The target is a metalloregulator ArsR/SmtB family transcription factor from Paracoccaceae, or possibly one domain of it.

Target sequence: MGTHERHLKVEEAKANGQVSFENEIPAISRFLKSISHEGRLQILCHLSSGEKTVGELEALLGVRQAAVSQQLSRLRNDGLVQCRRSGKSIIYRLKRQECSEQLGALHHFLGKDQG

Starting binder sequence: PPSPDEKIAIALILLVLLLNFPKIIKKVEEEIEEEELEGEEREEKILDLAINEALAAAQMIGKNMDVELDEEIIEEFEKKLIESYNN

In silico complex, binder last:
């Protein structure tokens, strides 16, 4: 199908409300925006193998603690990680979230593939 | 040219489309059951409608993320969706 004809049909689908999961798109977009960053993606991949302290993540990523903390704060505010205190350490883990099957599968996929 | 973060976003949008495509196909199949289409004509309509929905979703997601999906990107997405359907 030609590019012009496809474009017109796509615009019609949007105008006619034919995207059945349109109500989920804002959440999908926020999730993708949060993980469309190399550092945050790496953090999520490391946390997929188990919870870690900020110091462990700093060592794994090879960056300063302040940079890791900034990315962790963003991920926490976006609902992707949660933390708890254990003695003097703060431990981060992936937050289990009630999300669409699509978001859950994507989260699991990112734990195994960087591409 | 897209930034490194934009390249990641584009790849992830495509992944979301590929992960959702079977559900979109199933929905479209159910929607056209009352149409008396059979064989190749039916399969072509299912694929066309499903691609339109998937690409519309991609553009909505891209807009929300402030990521531009130009014609080349949309053509690549369409190619990948067709490959997914045929496999």

All structures and outcomes here are computed, and none is measured in the lab.

## Candidate 1: L19R, K27E, E78S

Mutating the binder with L19R, K27E and E78S likely makes it much looser than the reference, the best design so far (here, the starting binder). No reliable complex is predicted. Originally, L19 grazes target Q102 and A105, K27 rests on target S20, and E78 forms a salt bridge with target R6. Any of the mutations could be responsible.

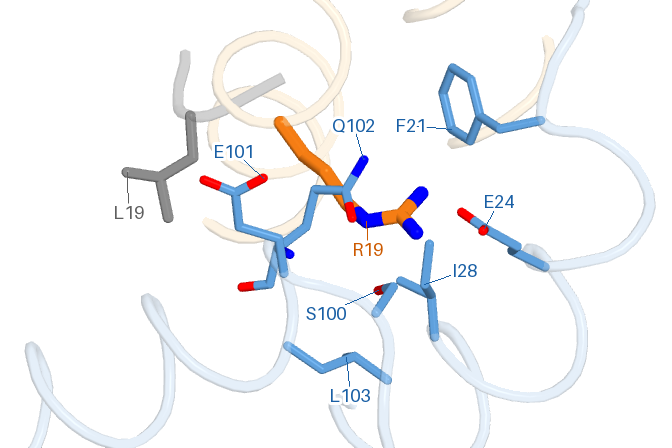
L19R overlaid on the reference pose near target F21, I28 and Q102, with the old side chain gray, the new one orange and target residues blue. Throughout, dashed lines are the polar contacts of just the one model drawn; a bond that most other predictions lack is treated as absent in the text.

## Candidate 2: I24F

I24F is predicted to make the binder stick less tightly. The new ring in helix 1 keeps isoleucine's contact with target F21 and adds S20, but binder E53 loses its hydrogen bond to the S20 backbone. The extra bulk may disturb that loop's fit.

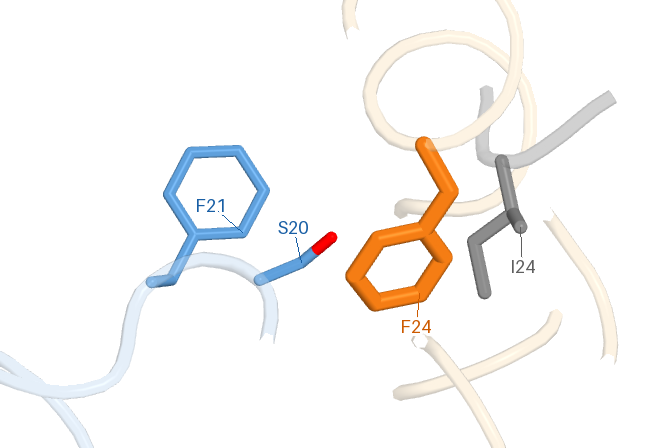
I24F beside target S20 and F21.

## Candidate 3: E78L

The E78L binder is expected to grip far less tightly, and the model cannot place it with confidence. Leucine cannot replace the salt bridge from helix 3 to target R6, which suggests that the negative charge matters here.

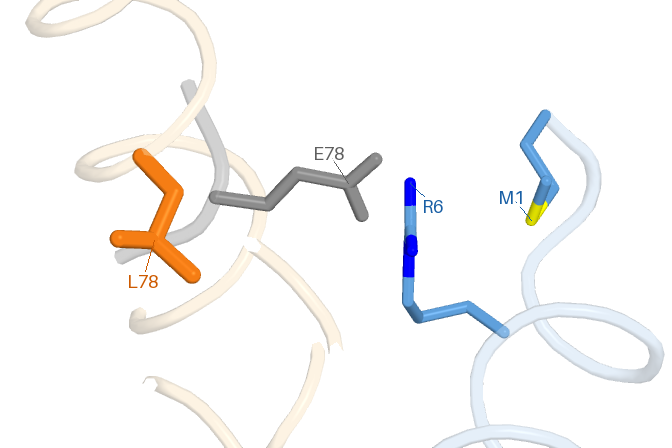
E78L overlaid on the reference pose near target M1 and R6.

## Candidate 4: N20Q, M60R, E78P

Together, N20Q, M60R and E78P likely loosen binding greatly, leaving no dependable pose. Binder N20 has no stable contact to lose, but M60 nestles among target K14, V19, E22 and I25. Proline removes the bridge to target R6 and may also distort helix 3. These effects cannot be separated.

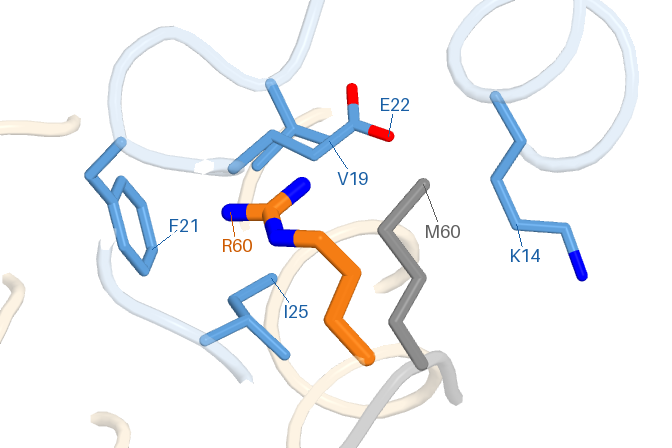
M60R overlaid on the reference pose near target K14, V19, E22 and I25.

## Candidate 5: L55S

Put simply, L55S makes the binder stick much less tightly in the prediction, and its placement becomes uncertain. On helix 2, L55 lies against target R6 and V10. Small, polar serine probably cannot cover that surface.

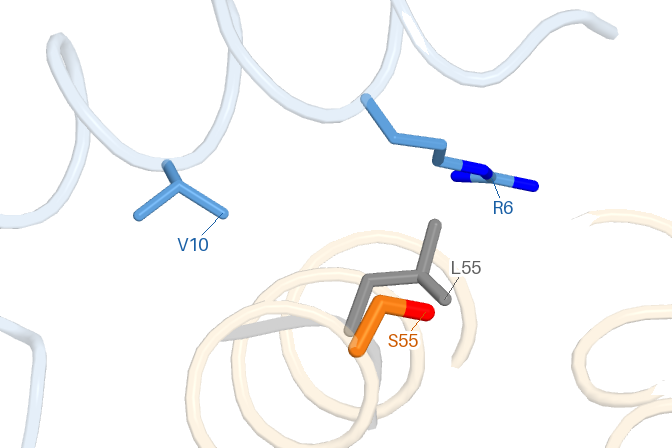
L55S beside target R6 and V10.

## Candidate 6: Q59E

The Q59E form is predicted to grip more tightly and becomes the reference. A hydrogen bond from helix 2 to target K14 turns into a salt bridge. The glutamate also sits near the like charge of target E11, but attraction to the lysine apparently outweighs the repulsion.

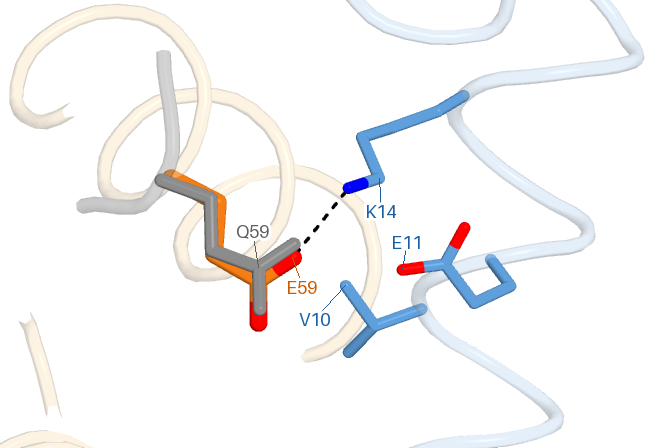
Q59E beside target V10, E11 and K14.

## Candidate 7: A57V

A57V likely gives a far looser binder. Alanine touches target F21, whereas valine meets V19 and S20 instead, and binder E53 loses contact with target Q18. There seems to be little room for a branched side chain on this part of helix 2.

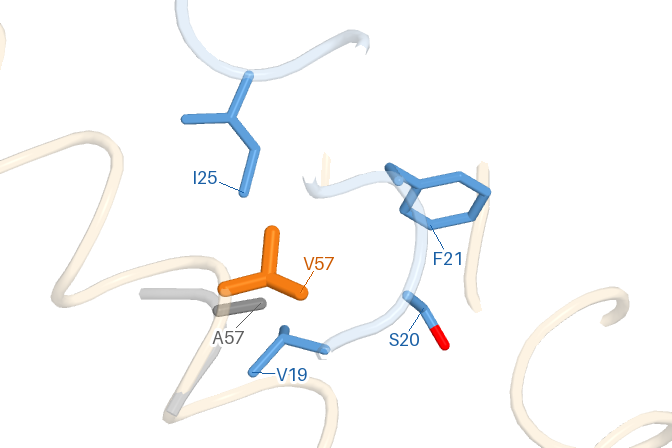
A57V beside target V19, S20, F21 and I25.

## Candidate 8: L19G

With L19G, the binder is expected to stick more tightly, so this mutation is kept too. Leucine's contact with target Q102 disappears, while neighboring binder N20 gains a hydrogen bond to the Q102 backbone. Removing the side chain may let helix 1 settle differently, although it also loses some hydrophobic packing.

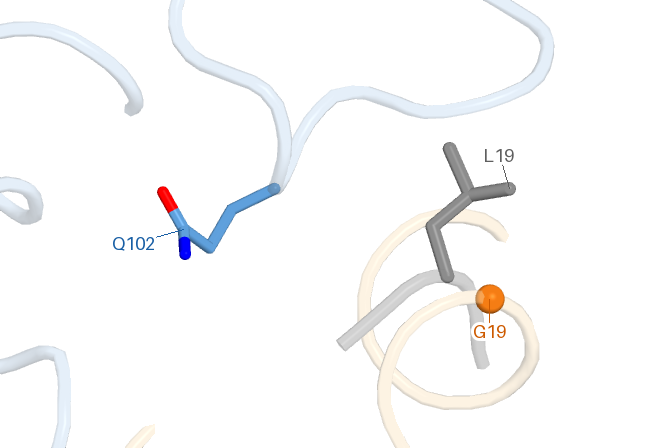
L19G beside target Q102.

## Candidate 9: E53Y

The E53Y variant has a much weaker predicted grip. On helix 2, E53 lies against target Q18 and V19 and hydrogen-bonds to both the backbone and side chain of S20. Tyrosine gives all this up and only brushes target F21, so the glutamate looks like an anchor for the loop.

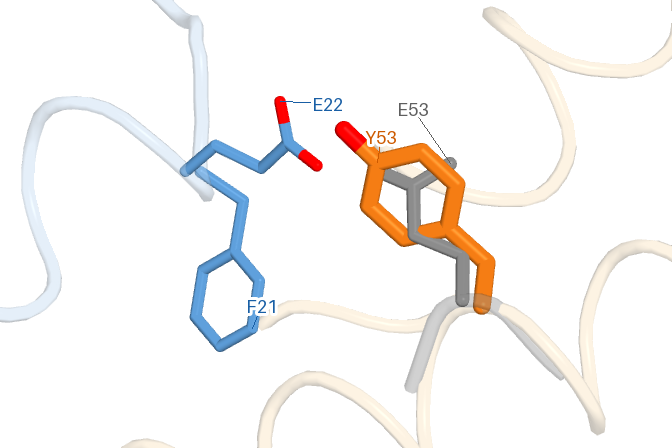
E53Y near target F21 and E22, with the old binder overlaid on the new pose.

## Candidate 10: K7Q, V16F, N52T

K7Q, V16F and N52T likely leave the binder about as tight as the reference, which stays unchanged. Binder position 7 has no lasting contact either way. F16 trades target L32 for F21, I28, Q102 and L103, while T52 keeps asparagine's contacts with target R6 and K9 and adds V10. Losses at binder A57 and M60 may offset these gains.

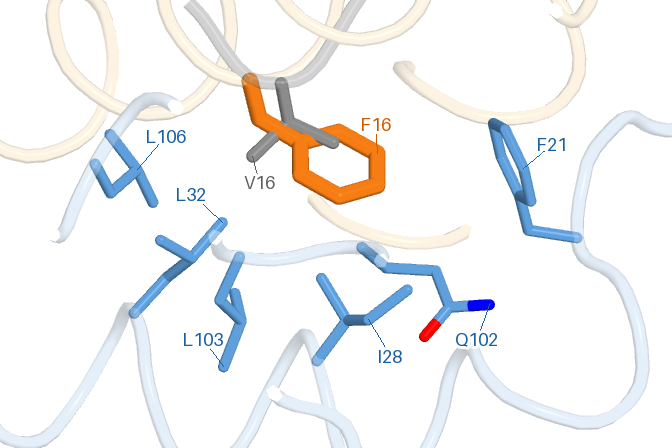
V16F among target F21, I28, L32, Q102, L103 and L106.

## Candidate 11: N20Q, N52T, E53Y

N20Q, N52T and E53Y make the binder stick less tightly in the model. T52 still hydrogen-bonds to target R6, but Q20 loses the bond to the target's Q102 backbone. Y53 lies against target A13 and Q18 without bonding to S20. The missing hydrogen bonds are a plausible cause.

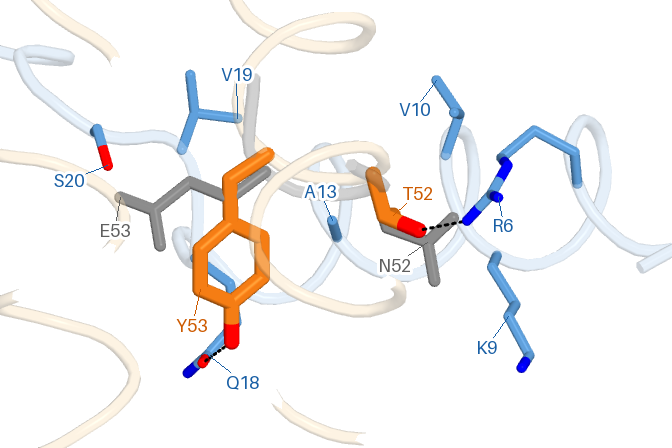
N52T and E53Y near target R6, V10, Q18 and S20.

## Candidate 12: N20Q

With N20Q alone, the computed grip is far weaker, and no convincing pose emerges. Binder N20 touches target F21 and bonds to the Q102 backbone, a geometry that the longer glutamine may not match. The contacts don't explain why candidate 11, with the same mutation, suffers less.

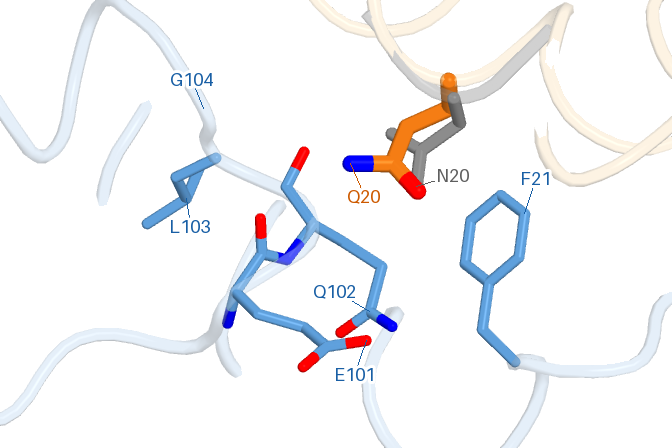
N20Q overlaid on the reference pose near target F21 and Q102.

## Candidate 13: D5K, N52W, I61N

D5K, N52W and I61N likely make a much looser binder, with no trustworthy pose. D5K reverses a charge beside target S36 and H37, and N52W puts a large ring where asparagine bonds to target R6. I61N brings a polar group to the target's hydrophobic I25 and I28. Each could contribute.

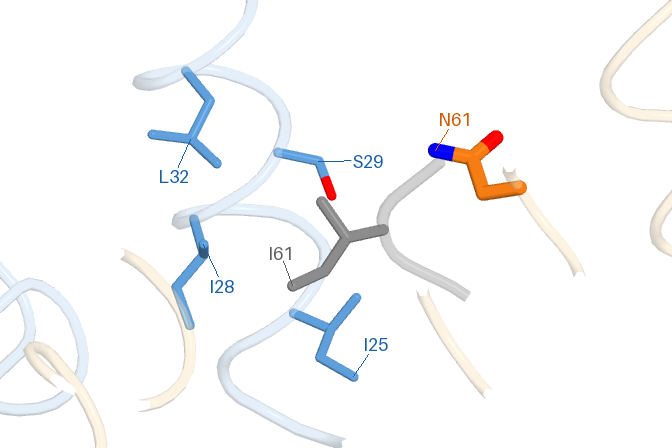
I61N overlaid on the reference pose near target I25, I28, S29 and L32.

## Candidate 14: D5S, L17V, M60E

The binder is predicted to stick far less tightly with D5S, L17V and M60E. S5 keeps only a faint hold on target S36 and H37, and V17 just grazes target F21. Of methionine's partners on the target, E60 retains only I25, losing K14, V19 and E22. A charge may suit this partly greasy site poorly, though M60E is not tested alone.

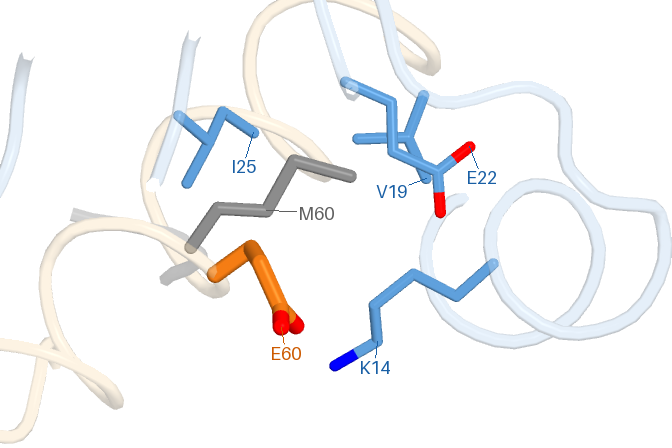
M60E near target K14, V19, E22 and I25.

## Candidate 15: L12A, V16F, A57G

The form with L12A, V16F and A57G is expected to grip more tightly and becomes the reference. A12 keeps target L106 but loses I35, F16 moves from target L32 to F21 and I28, and G57 only skims the F21 region. Binder D5 gains a hydrogen bond to the target's E38 backbone, while I8 and A11 reach target L110 and F109, respectively. Binder N20 loses its bond to target Q102, so that bond is apparently dispensable here.

The smaller residues may make room for the ring, but the credit belongs to the combination.

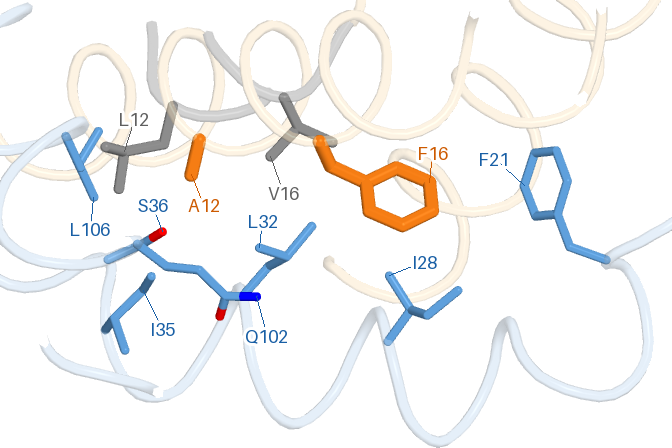
V16F and L12A near target F21, I28, I35 and L106.

## Candidate 16: E53Y, E71D, F77Y

E53Y, E71D and F77Y likely loosen the binder considerably. Y53 touches only target Q18, D71 keeps glutamate's contact with target T3, and position 77 stays off the interface. The bonds to target S20 vanish, as does packing of binder L55 on target V10 and binder E78 on target R6.

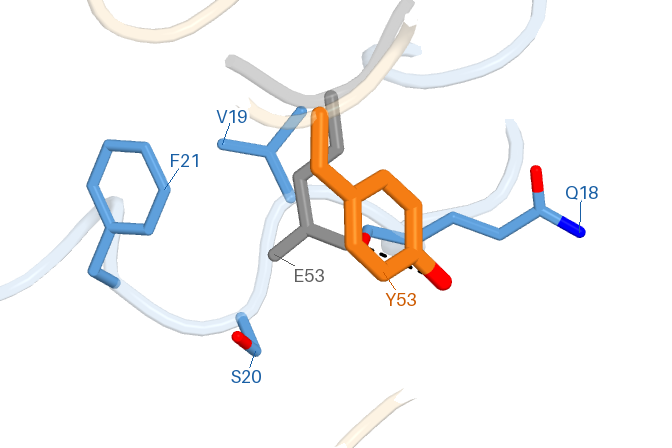
E53Y near target Q18, V19, S20 and F21.

## Candidate 17: E53Y

On this reference, E53Y alone makes the binder stick less tightly in the prediction. Tyrosine again keeps target Q18 but loses V19 and the S20 hydrogen bonds. The drop is smaller than in candidate 16, suggesting that the helix 3 mutations add to the cost there.

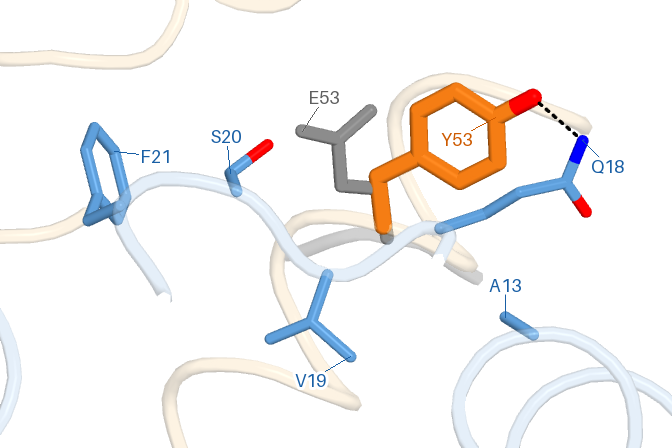
E53Y near target A13, Q18, V19, S20 and F21.

## Candidate 18: F16Y

The F16Y form is predicted to grip about as tightly as the reference and is not adopted. Both rings rest on target F21 and I28, so the added hydroxyl seems tolerated without offering a clear benefit.

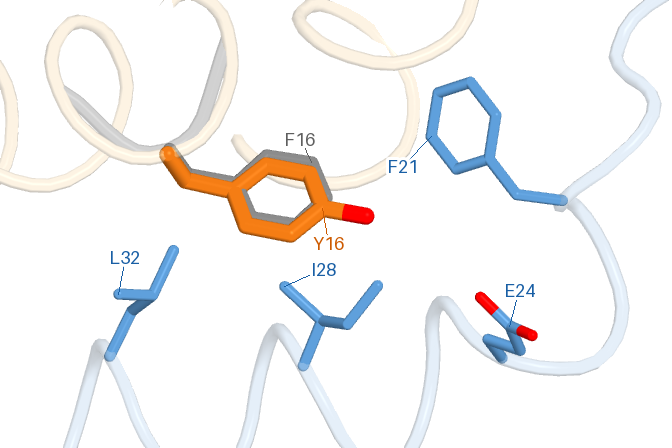
F16Y near target F21, E24, I28 and L32.

## Candidate 19: D5S, D48E, M60E

D5S, D48E and M60E likely make the binder far looser, and its position on the target is unresolved. D5S alters the residue bonded to the target's E38 backbone, D48E lengthens a salt-bridge partner of target R6, and M60E puts an acid near target E22. Their individual costs are unknown.

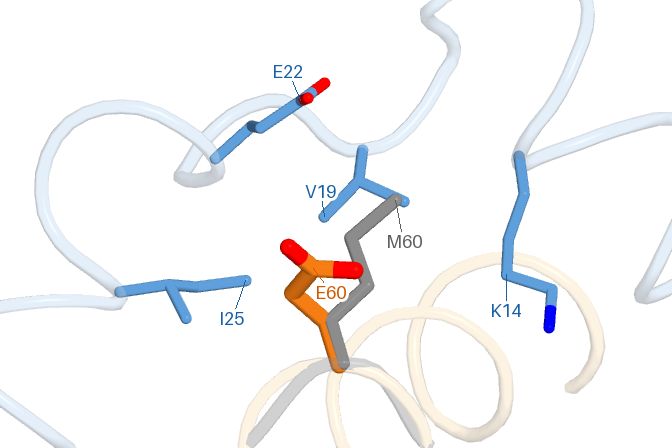
M60E overlaid on the reference pose near target K14, V19, E22 and I25.

## What this target wants

The best design is candidate 15, which carries L12A, V16F, L19G, A57G and Q59E. It has a confidently modelled interface and is predicted to bind much more tightly than the starting binder.

Final binder sequence: PPSPDEKIAIAAILLFLLGNFPKIIKKVEEEIEEEELEGEEREEKILDLAINEALAGAEMIGKNMDVELDEEIIEEFEKKLIESYNN

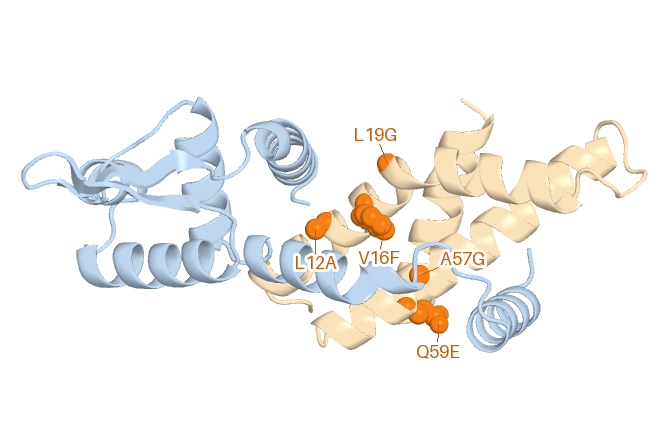
The final complex, with the target pale blue, the binder pale orange and side chains that differ from the start as orange spheres.

The predictions favor acidic binder residues facing the target's positive charges: D48 and E78 at R6, and E59 at K14. They also favor glutamate at binder position 53, hydrogen-bonded to target S20.

Hydrophobic packing carries much of the rest. Binder L55 covers target R6 and V10, while binder M60, I61 and M65 run along the target helix from I25 to K33. Binder I8, A11, A12 and L15 meet the patch formed by target L106, F109 and L110. Phenylalanine or tyrosine at binder position 16 fits against target F21 and I28, alongside small residues at binder positions 12, 19 and 57.

In the binder, the predictions argue against added bulk at 24 or 57, glutamine at 20, tyrosine at 53, serine at 55 and losing the acid at 78. Charged or polar replacements at 60 and 61 also look risky, though that evidence comes only from combined mutations.